# Mutating a minibinder against a Delftia HAD domain-containing protein

The target was a HAD domain-containing protein from Delftia.

Target sequence: MQAVATPPRGLLLLDIDDVLCLSNPFSVYHARGALSRPNDETKDEPKDIWKKLFHAEAVAALQELMAECRPLVVLTSSWLEIMDRQHFVEVFRRTGLGAVAEALHPYWDAPAGLGVSRQVAIARWLEAHHRGEPLLILDDLRSGESLVESEWDAAGHQILCAVDQGFHHGLLPPAIRALRTPYVRPAYW

Starting binder sequence: QPEYKRYLDKDEVDFVKIFLKRKKNRGYSDEEIIEAFVANFGDDFIRKKGFTVEQLREILRELQ

This is the structural model for those sequences.
């Protein structure tokens, strides 16, 4: 075993609502509208939408997590229902999260689909693509209700942000630890 | 004017239409589209604003 190996890049399974976006005042509705505006046509785009779409402390904390751990990012958000990869790249670049945009996994989305809980969507993605890398599921208590007391939570690889608080610096130590700790998925034996 | 405009402003109607059109373009049935809308946006539109599944169907019919 060589002693200088760069740690394996972890996987960040990232939610947006109640992690980054607190809808106070801007939400997915404002972001999607802004992304639909023709270049030469004016709409009533709020002046500060990209500064205020995501909660400032959540952005700062996520910037630090990205710098410390350099994970590949997989999106698990309901925003997947109305946004494509390039919409997300633009949102992240405009909100100060360019490191997230640059780190999107080749299999970058884990949509829930009809009748599929967040937990099932994540489990399916991990079964298909996870190869023992460190991982963090970063979600919230509302969107991630199905994740409460999950196997990933018990293993220290999940953070559920409080509704209306989002990600913040107090959550960085466990987030960093999760992204530096390999995770072996249990066999169904 | 259509009844759903009592509950949703123009930007909210535009958002709904974007969602519905994306799902139609991907081949989902009307029933599947309605289920997906309720699952992802029902709290914001239906619970909080009083928008209804019947109004959602009305907009969906307008897009056909």
């Amino acid at each position: 075993m060589q002693a200088v190996a760069t740690p394996p890049r972890g996987l960040l399974l990232l939610d947006i609502d109640d992690v980054l976006c607190l809808s106070n005042p801007f939400s997915v509705y404002h972001a999607r509208g802004a992304l639909s505006r023709p270049n030469d046509e004016t709409k009533d785009e709020p002046k500060d939408i990209w500064k205020k779409l995501f909660h400032a402390e959540a952005v700062a904390a996520l910037q630090e997590l990205m710098a410390e751990c350099r994970p590949l990012v997989v999106l698990t958000s309901s925003w997947l229902e109305i946004m494509d990869r390039q919409h997300f790249v633009e949102v992240f670049r405009r909100t100060g999260l360019g490191a997230v945009a640059e780190a999107l996994h080749p299999y970058w989305d884990a949509p829930a689909g009809l009748g599929v809980s967040r937990q099932v969507a994540i489990a399916r993605w991990l079964e298909a693509h996870h190869r023992g890398e460190p991982l963090l599921i970063l979600d919230d208590l509302r969107s991630g209700e199905s994740l409460v007391e999950s196997e990933w939570d018990a293993a220290g690889h999940q953070i559920l942000c409080a509704v209306d608080q989002g990600f913040h610096h107090g959550l960085l130590p466990p987030a960093i630890r999760a992204l530096r700790t390999p995770y072996v998925r249990p066999a169904y034996w | 004017q259509p009844e759903y405009k009592r509950y949703l402003d123009k930007d909210e109607v535009d958002f709904v239409k974007i969602f519905l059109k994306r799902k139609k373009n991907r081949g989902y049935s009307d029933e599947e589209i309605i289920e997906a809308f309720v699952a992802n946006f029902g709290d914001d539109f239906i619970r909080k604003k009083g928008f209804t599944v019947e109004q959602l169907r009305e907009i969906l019919r307008e897009l056909q």

All structures and outcomes were computed predictions, with nothing measured at the bench.

## 1. E12M

Binder E12, on helix 2, had no steady contact with the target. With E12M, the design was predicted to bind far better and became the parent sequence. M12 packed against target Y29, probably giving that ring a more suitable neighbour than a carboxylate. Elsewhere, binder D9 and the N40 backbone gained hydrogen bonds to target H30 and S78 respectively. Binder F41 and F45 left target Y29, with F41 meeting target V28 instead.

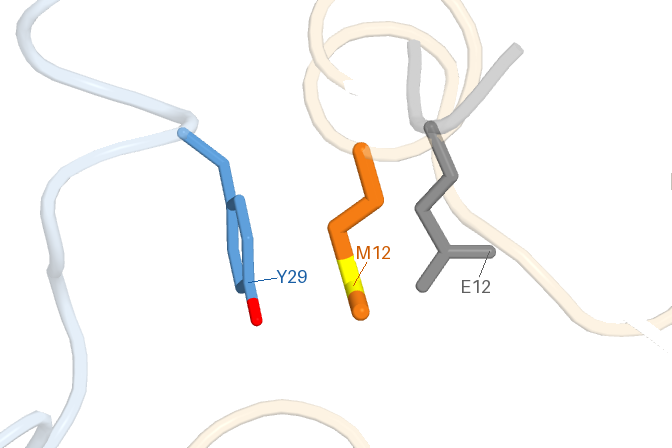
E12M beside target Y29, with the old side chain gray, the new one orange and the target blue. Only one of the repeated predictions is pictured each time, with dashes for its possible hydrogen bonds; the discussion ignores those that don't recur across predictions.

## 2. A39F, N40H, D44L

On helix 3, A39 had no steady partner, N40 touched target S78 and E81, and binder D44 hydrogen-bonded to target S23, S27 and Y29. This variant was predicted to bind better, and all three mutations were carried forward. F39 lay against target A112, G113 and L114, H40 hydrogen-bonded to target S78, and L44 kept only the packing against target Y29. Added nonpolar contact may have outweighed the lost hydrogen bonds, though no mutation was tested alone.

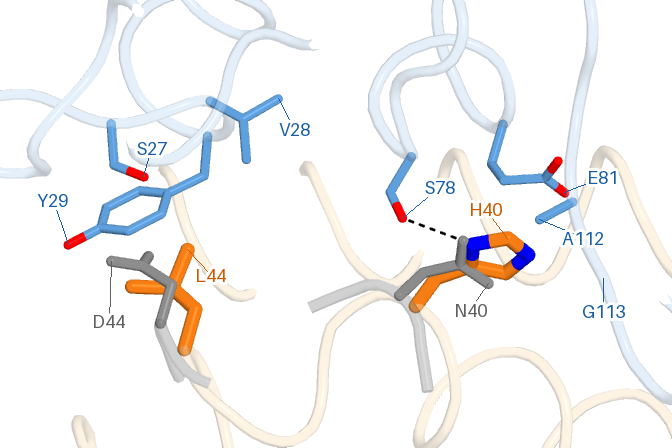
D44L and N40H with target S27, Y29, S78 and E81.

## 3. R22Y, H40K, F41Y, D43Y

R22, on helix 2, hydrogen-bonded to the target's E81 backbone, packed against its I82 and formed a salt bridge with its D84. On helix 3, H40 and F41 touched target S78 and E81, while D43 paired with target R142. The combination was predicted to bind far worse and was dropped. It could not be placed confidently on the target. Removing two salt-bridging charges was one possible cause.

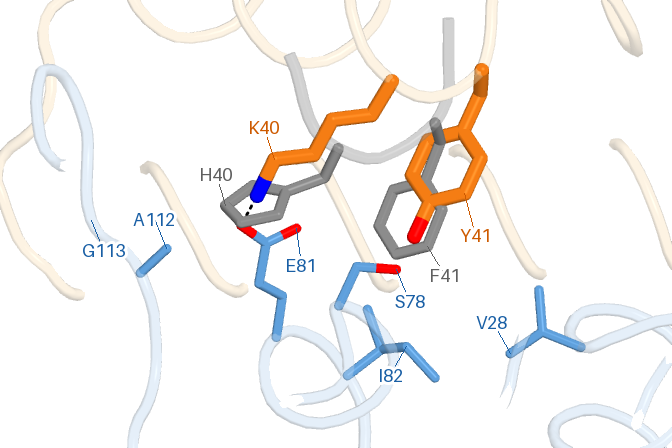
H40K and F41Y near target V28, S78, E81 and I82.

## 4. D11Y, I18L, Q55E

On helix 2, D11 touched target Y29 and paired with target R37, while I18 rested against target R32 and I82. Q55, on helix 4, had no steady contact. Predicted binding was about the same, so the parent sequence stayed. Y11 reached the target's Y29, H30, P46 and D44 backbone, L18 kept the same partners, and E55 found none. The added packing may have merely offset the lost salt bridge.

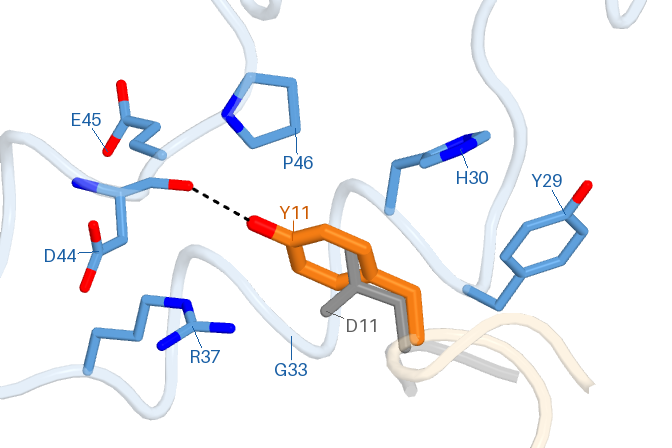
D11Y among target Y29, H30, R37, D44 and P46.

## 5. R22N, F39V, F41Y, D43R

In the parent sequence, R22 engaged target E81, I82 and D84, and F39 covered the target's A112–L114 loop. F41 touched target S78 and E81, and D43 paired with target R142. The variant was predicted to bind far worse. N22 only grazed target E81, V39 lost the loop, and R43 faced the like charge of target R142. Any of these could have outweighed Y41's new hydrogen bond to the target's S78 backbone.

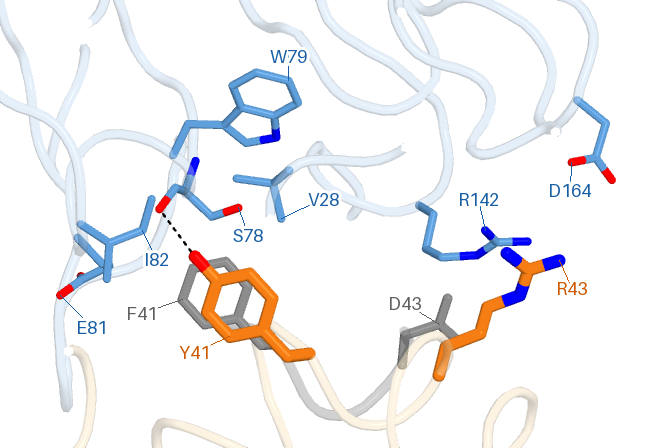
F41Y and D43R with target V28, S78, E81 and R142.

## 6. M12F, R22D, A36E

M12 had packed against target Y29, R22 had bridged to target D84, and A36, on helix 3, had touched target L114. Together the mutations were predicted to make binding far worse. No reliable pose emerged, so the new contacts were unknown. An aspartate at position 22 would plausibly be repelled by target E81 and D84, though the other mutations may have contributed.

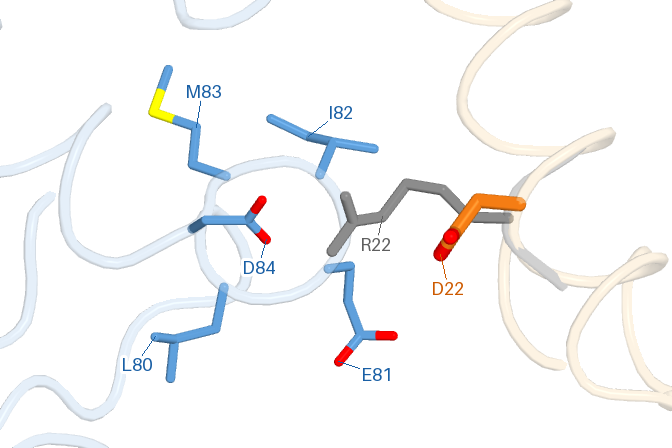
R22D, laid onto the earlier design's pose, near target E81, I82 and D84.

## 7. D11Y, I18L, E32Q, A36S

D11 contacted target Y29 and R37, and I18 contacted target R32 and I82. On helix 3, E32 brushed target L114 and A36 packed against it. The variant was predicted to bind about as well as the parent sequence and was not kept. Y11 and L18 repeated their contacts from variant 4, Q32 and S36 touched the target only lightly, and binder R22 lost its salt bridge. Gains and losses may have cancelled.

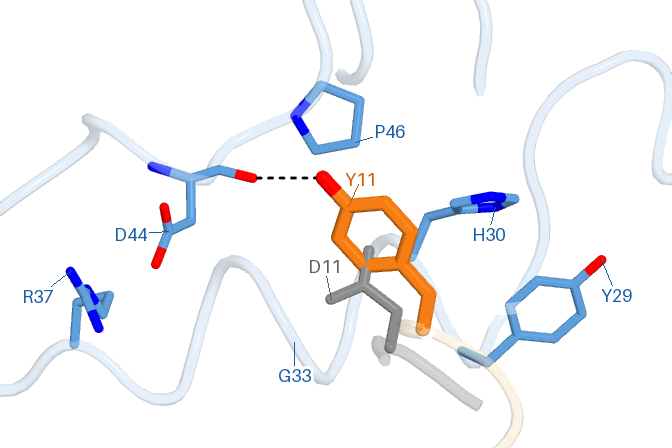
D11Y beside target Y29, H30, R37 and P46.

## 8. A36G, F41M, L44F

Along helix 3, A36 touched target L114, F41 touched target S78 and E81, and L44 touched target Y29. Far worse binding was predicted for this variant. G36 and M41 made only glancing contacts, and binder F39 lost target A112 and G113 while gaining target V116. F44 spread over target S23, S27 and Y29. Looser packing at positions 36 and 41 was a plausible cause, and glycine also tends to destabilize helices.

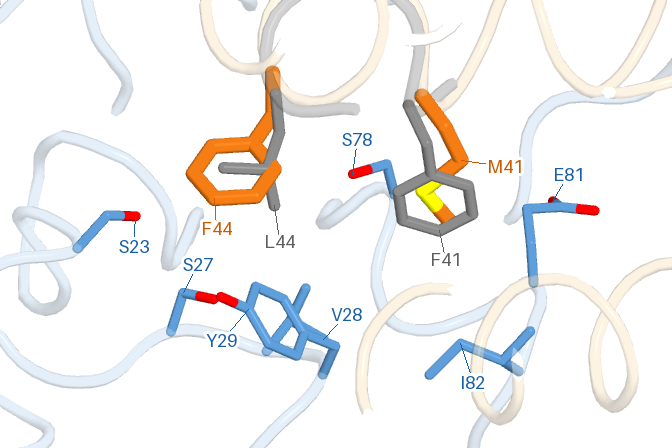
L44F and F41M with target S23, S27, Y29, S78 and E81.

## 9. F41R

The ring of binder F41 sat against target S78 and E81. With F41R alone, the design was predicted to bind far worse, and its position on the target became uncertain. The site probably favored a nonpolar ring over a flexible, charged side chain, even with an acidic residue nearby.

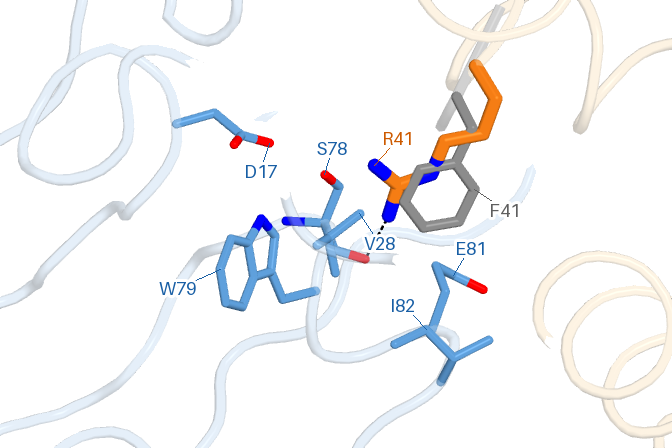
F41R among target V28, S78, W79, E81 and I82.

## 10. I18L

Binder I18 lay against target R32 and I82. Changing it to leucine left predicted binding essentially unchanged, and the parent sequence was retained. L18 kept both partners, suggesting that either aliphatic shape fitted. Among several shifts elsewhere, binder R22 lost its salt bridge to target D84 without an evident net cost.

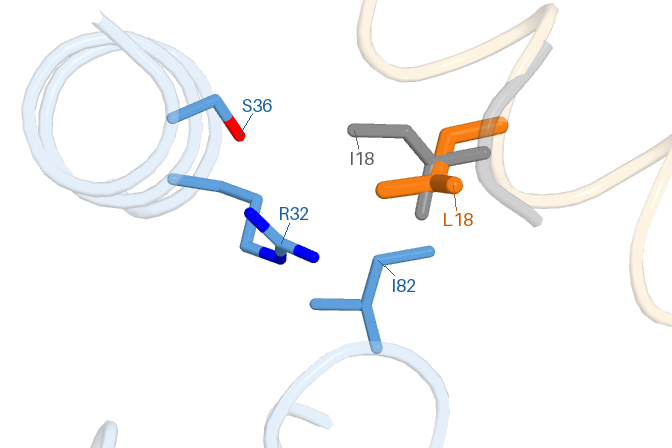
I18L near target R32, S36 and I82.

## 11. K49Y

K49, on helix 3, only brushed target Y29. The K49Y variant was predicted to bind about equally well and was set aside. Y49 packed against target Y29 and hydrogen-bonded to target S27, and binder D9 and K48 also gained hydrogen bonds. However, binder D43 lost its salt bridge and L44 left target Y29, which may have balanced the gains.

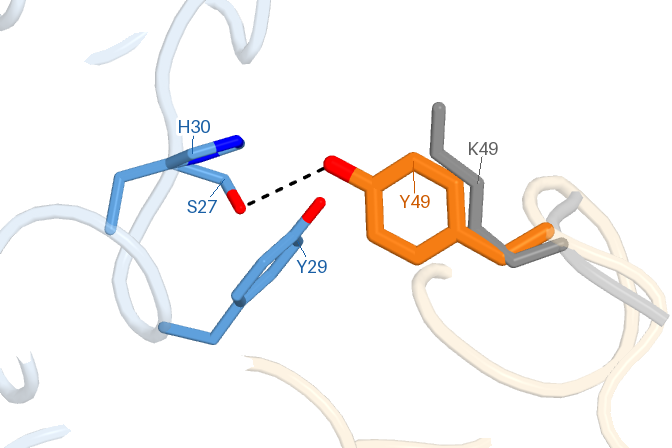
K49Y beside target S27, Y29 and H30.

## 12. D11T

Binder D11 touched target Y29 and formed a salt bridge with target R37. Threonine made no appreciable difference to predicted binding and was not adopted. T11 kept the packing but lost the salt bridge, suggesting that this charge pair contributed little.

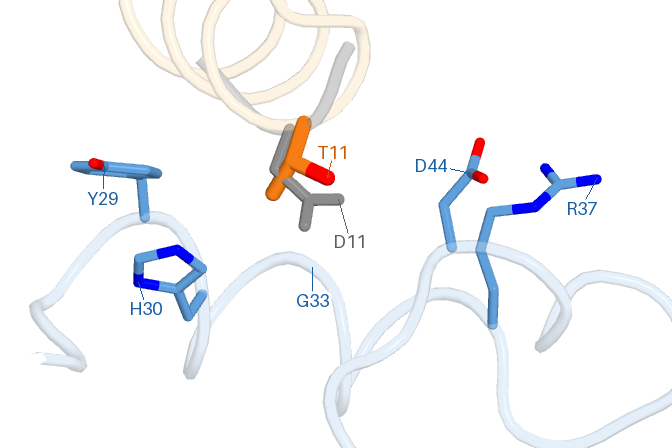
D11T with target Y29, H30 and R37.

## 13. R22F

Binder R22 held the target's E81 backbone, I82 and D84. With phenylalanine there, the design was predicted to bind worse. F22 made only faint contact with target E81. Since variants 7 and 10 had tolerated losing the salt bridge, the backbone hydrogen bond and the packing against target I82 may have been arginine's more important contributions.

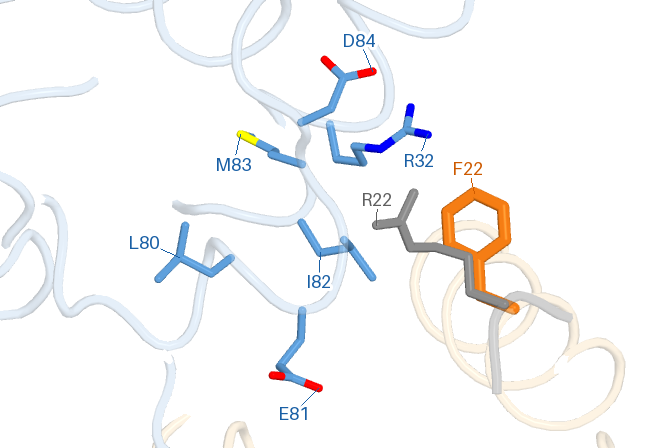
R22F near target E81, I82, M83 and D84.

## 14. M12L

Binder M12 rested against target Y29. The M12L variant was predicted to bind worse than the parent sequence. L12 still touched that tyrosine, but binder L44 no longer did. Methionine's longer, unbranched chain may have accommodated the ring better, allowing both helices to pack against it.

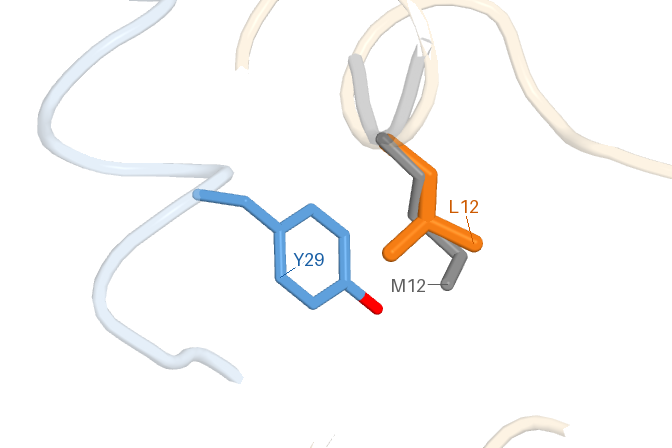
M12L beside target Y29.

## 15. I18K, F19H, E35V, D43W

On helix 2, I18 touched target R32 and I82, and F19 touched target E81 and I82. On helix 3, E35 met target L114 and D43 paired with target R142. Binding was predicted to be far worse, with no dependable pose. Possible causes included a lysine near target R32, reduced nonpolar cover for target I82 and removal of a salt bridge, but these could not be separated.

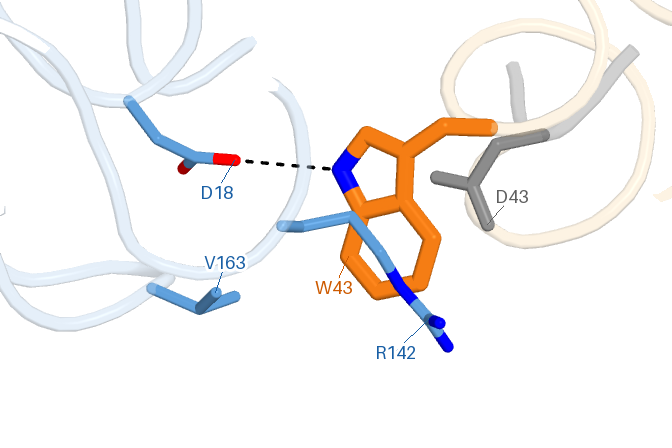
D43W with target D18, R142 and V163.

## 16. D11Y, L20F, K48Q, Q64L

D11 contacted target Y29 and R37, whereas L20 on helix 2, K48 on helix 3 and the terminal Q64 had no steady target contacts. Predicted to bind better, this variant became the parent sequence. Y11 packed against target Y29, H30 and P46. Q48 hydrogen-bonded to the target's S23 backbone and Y29, while F20 and L64 stayed off the interface. Because earlier variants containing D11Y had been neutral, K48Q was a plausible contributor, but its effect was not isolated.

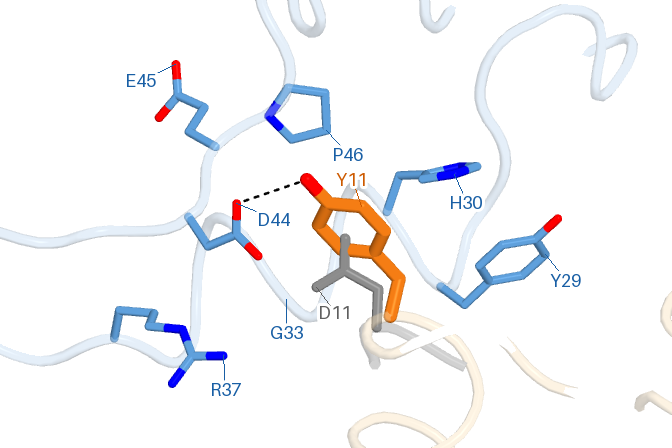
D11Y near target Y29, H30, R37 and P46.

## 17. I18L

In the new parent sequence, I18 touched only target R32. The I18L variant was predicted to bind much the same, so isoleucine stayed. L18 reached target I82 as well, but the position again seemed indifferent to the choice between these isomers.

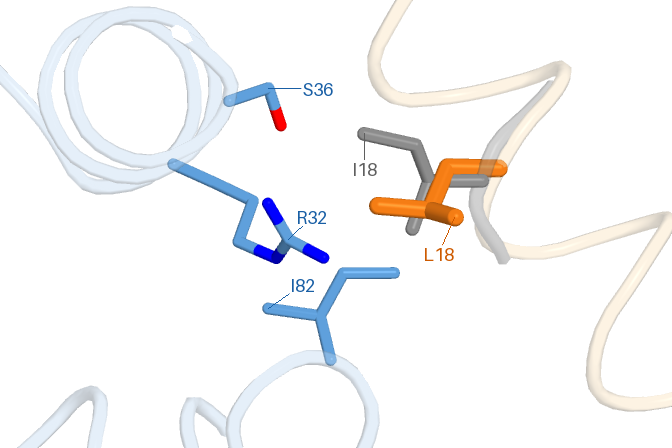
I18L beside target R32, S36 and I82.

## 18. F15V, E35M, L44N, R47E

F15, on helix 2, packed against target V28, Y29, R32 and I82. On helix 3, E35 grazed target L114, L44 touched target Y29, and R47 sat beside the like charge of target R142. The variant was predicted to bind far worse. M35 packed against target L114, N44 hydrogen-bonded to target S23 and Y29, and E47 took over the salt bridge to target R142 from binder D43. However, neither V15 nor binder F41 reached target V28, and binder Q48 lost its bond to target S23. Thinner nonpolar packing may have outweighed the new polar contacts.

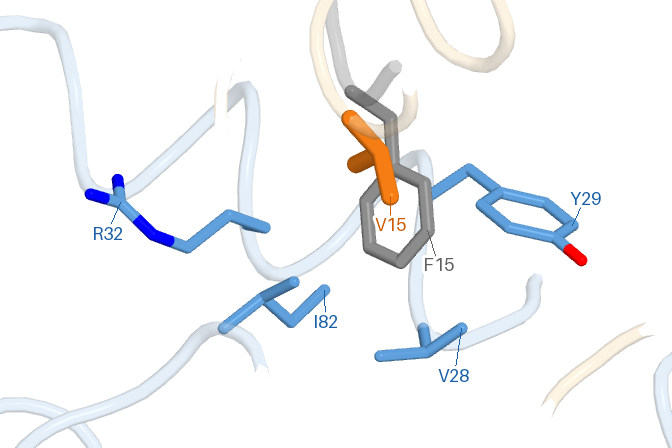
F15V among target V28, Y29, R32 and I82.

## The final design and what the target favors

Variant 16 was the best design and was predicted to bind far better than the start, with a confidently modelled interface. It carried D11Y, M12 in place of E12, L20F, A39F, N40H, D44L, K48Q and Q64L.

Final binder sequence: QPEYKRYLDKYMVDFVKIFFKRKKNRGYSDEEIIEAFVFHFGDLFIRQKGFTVEQLREILRELL

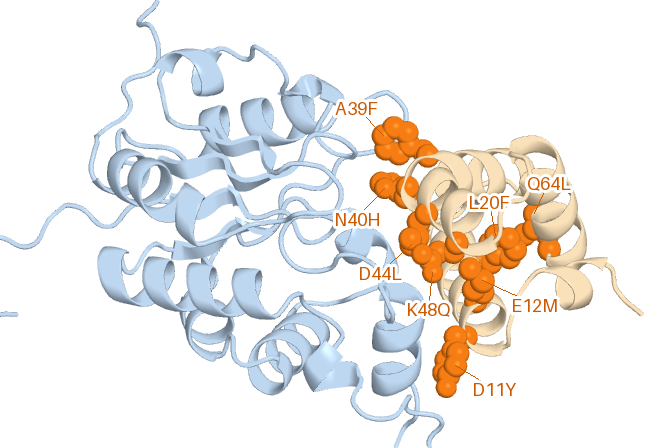
The final complex, with the target pale blue, the binder pale orange and side chains that differ from the start as orange spheres.

The predictions favored a largely nonpolar surround for target Y29, supplied by binder Y11, M12, F15, L44 and F45, with Q48 adding hydrogen bonds. Binder F15, F19 and F41 together covered target V28, S78, E81 and I82, while F39 lay on the target's A112–L114 loop. Polar contacts included binder H40 with target S78, K23 with target E81 and D43 with target R142.

Single mutations gave the clearest preferences: flexible methionine over glutamate or leucine at position 12, hydrogen-bonding arginine over phenylalanine at 22, and aromatic phenylalanine over arginine at 41. Support for rings at 15, 19 and 39, histidine at 40, an acid at 43, leucine at 44 and glutamine at 48 came only from combined mutations. Positions 11, 18 and 49 tolerated the single substitutions tried.

The predictions disfavored variants that replaced binder R22, shrank the interface phenylalanines or put a charge at position 41. Extra hydrogen bonds did not rescue predicted binding in variants that had lost this aromatic packing.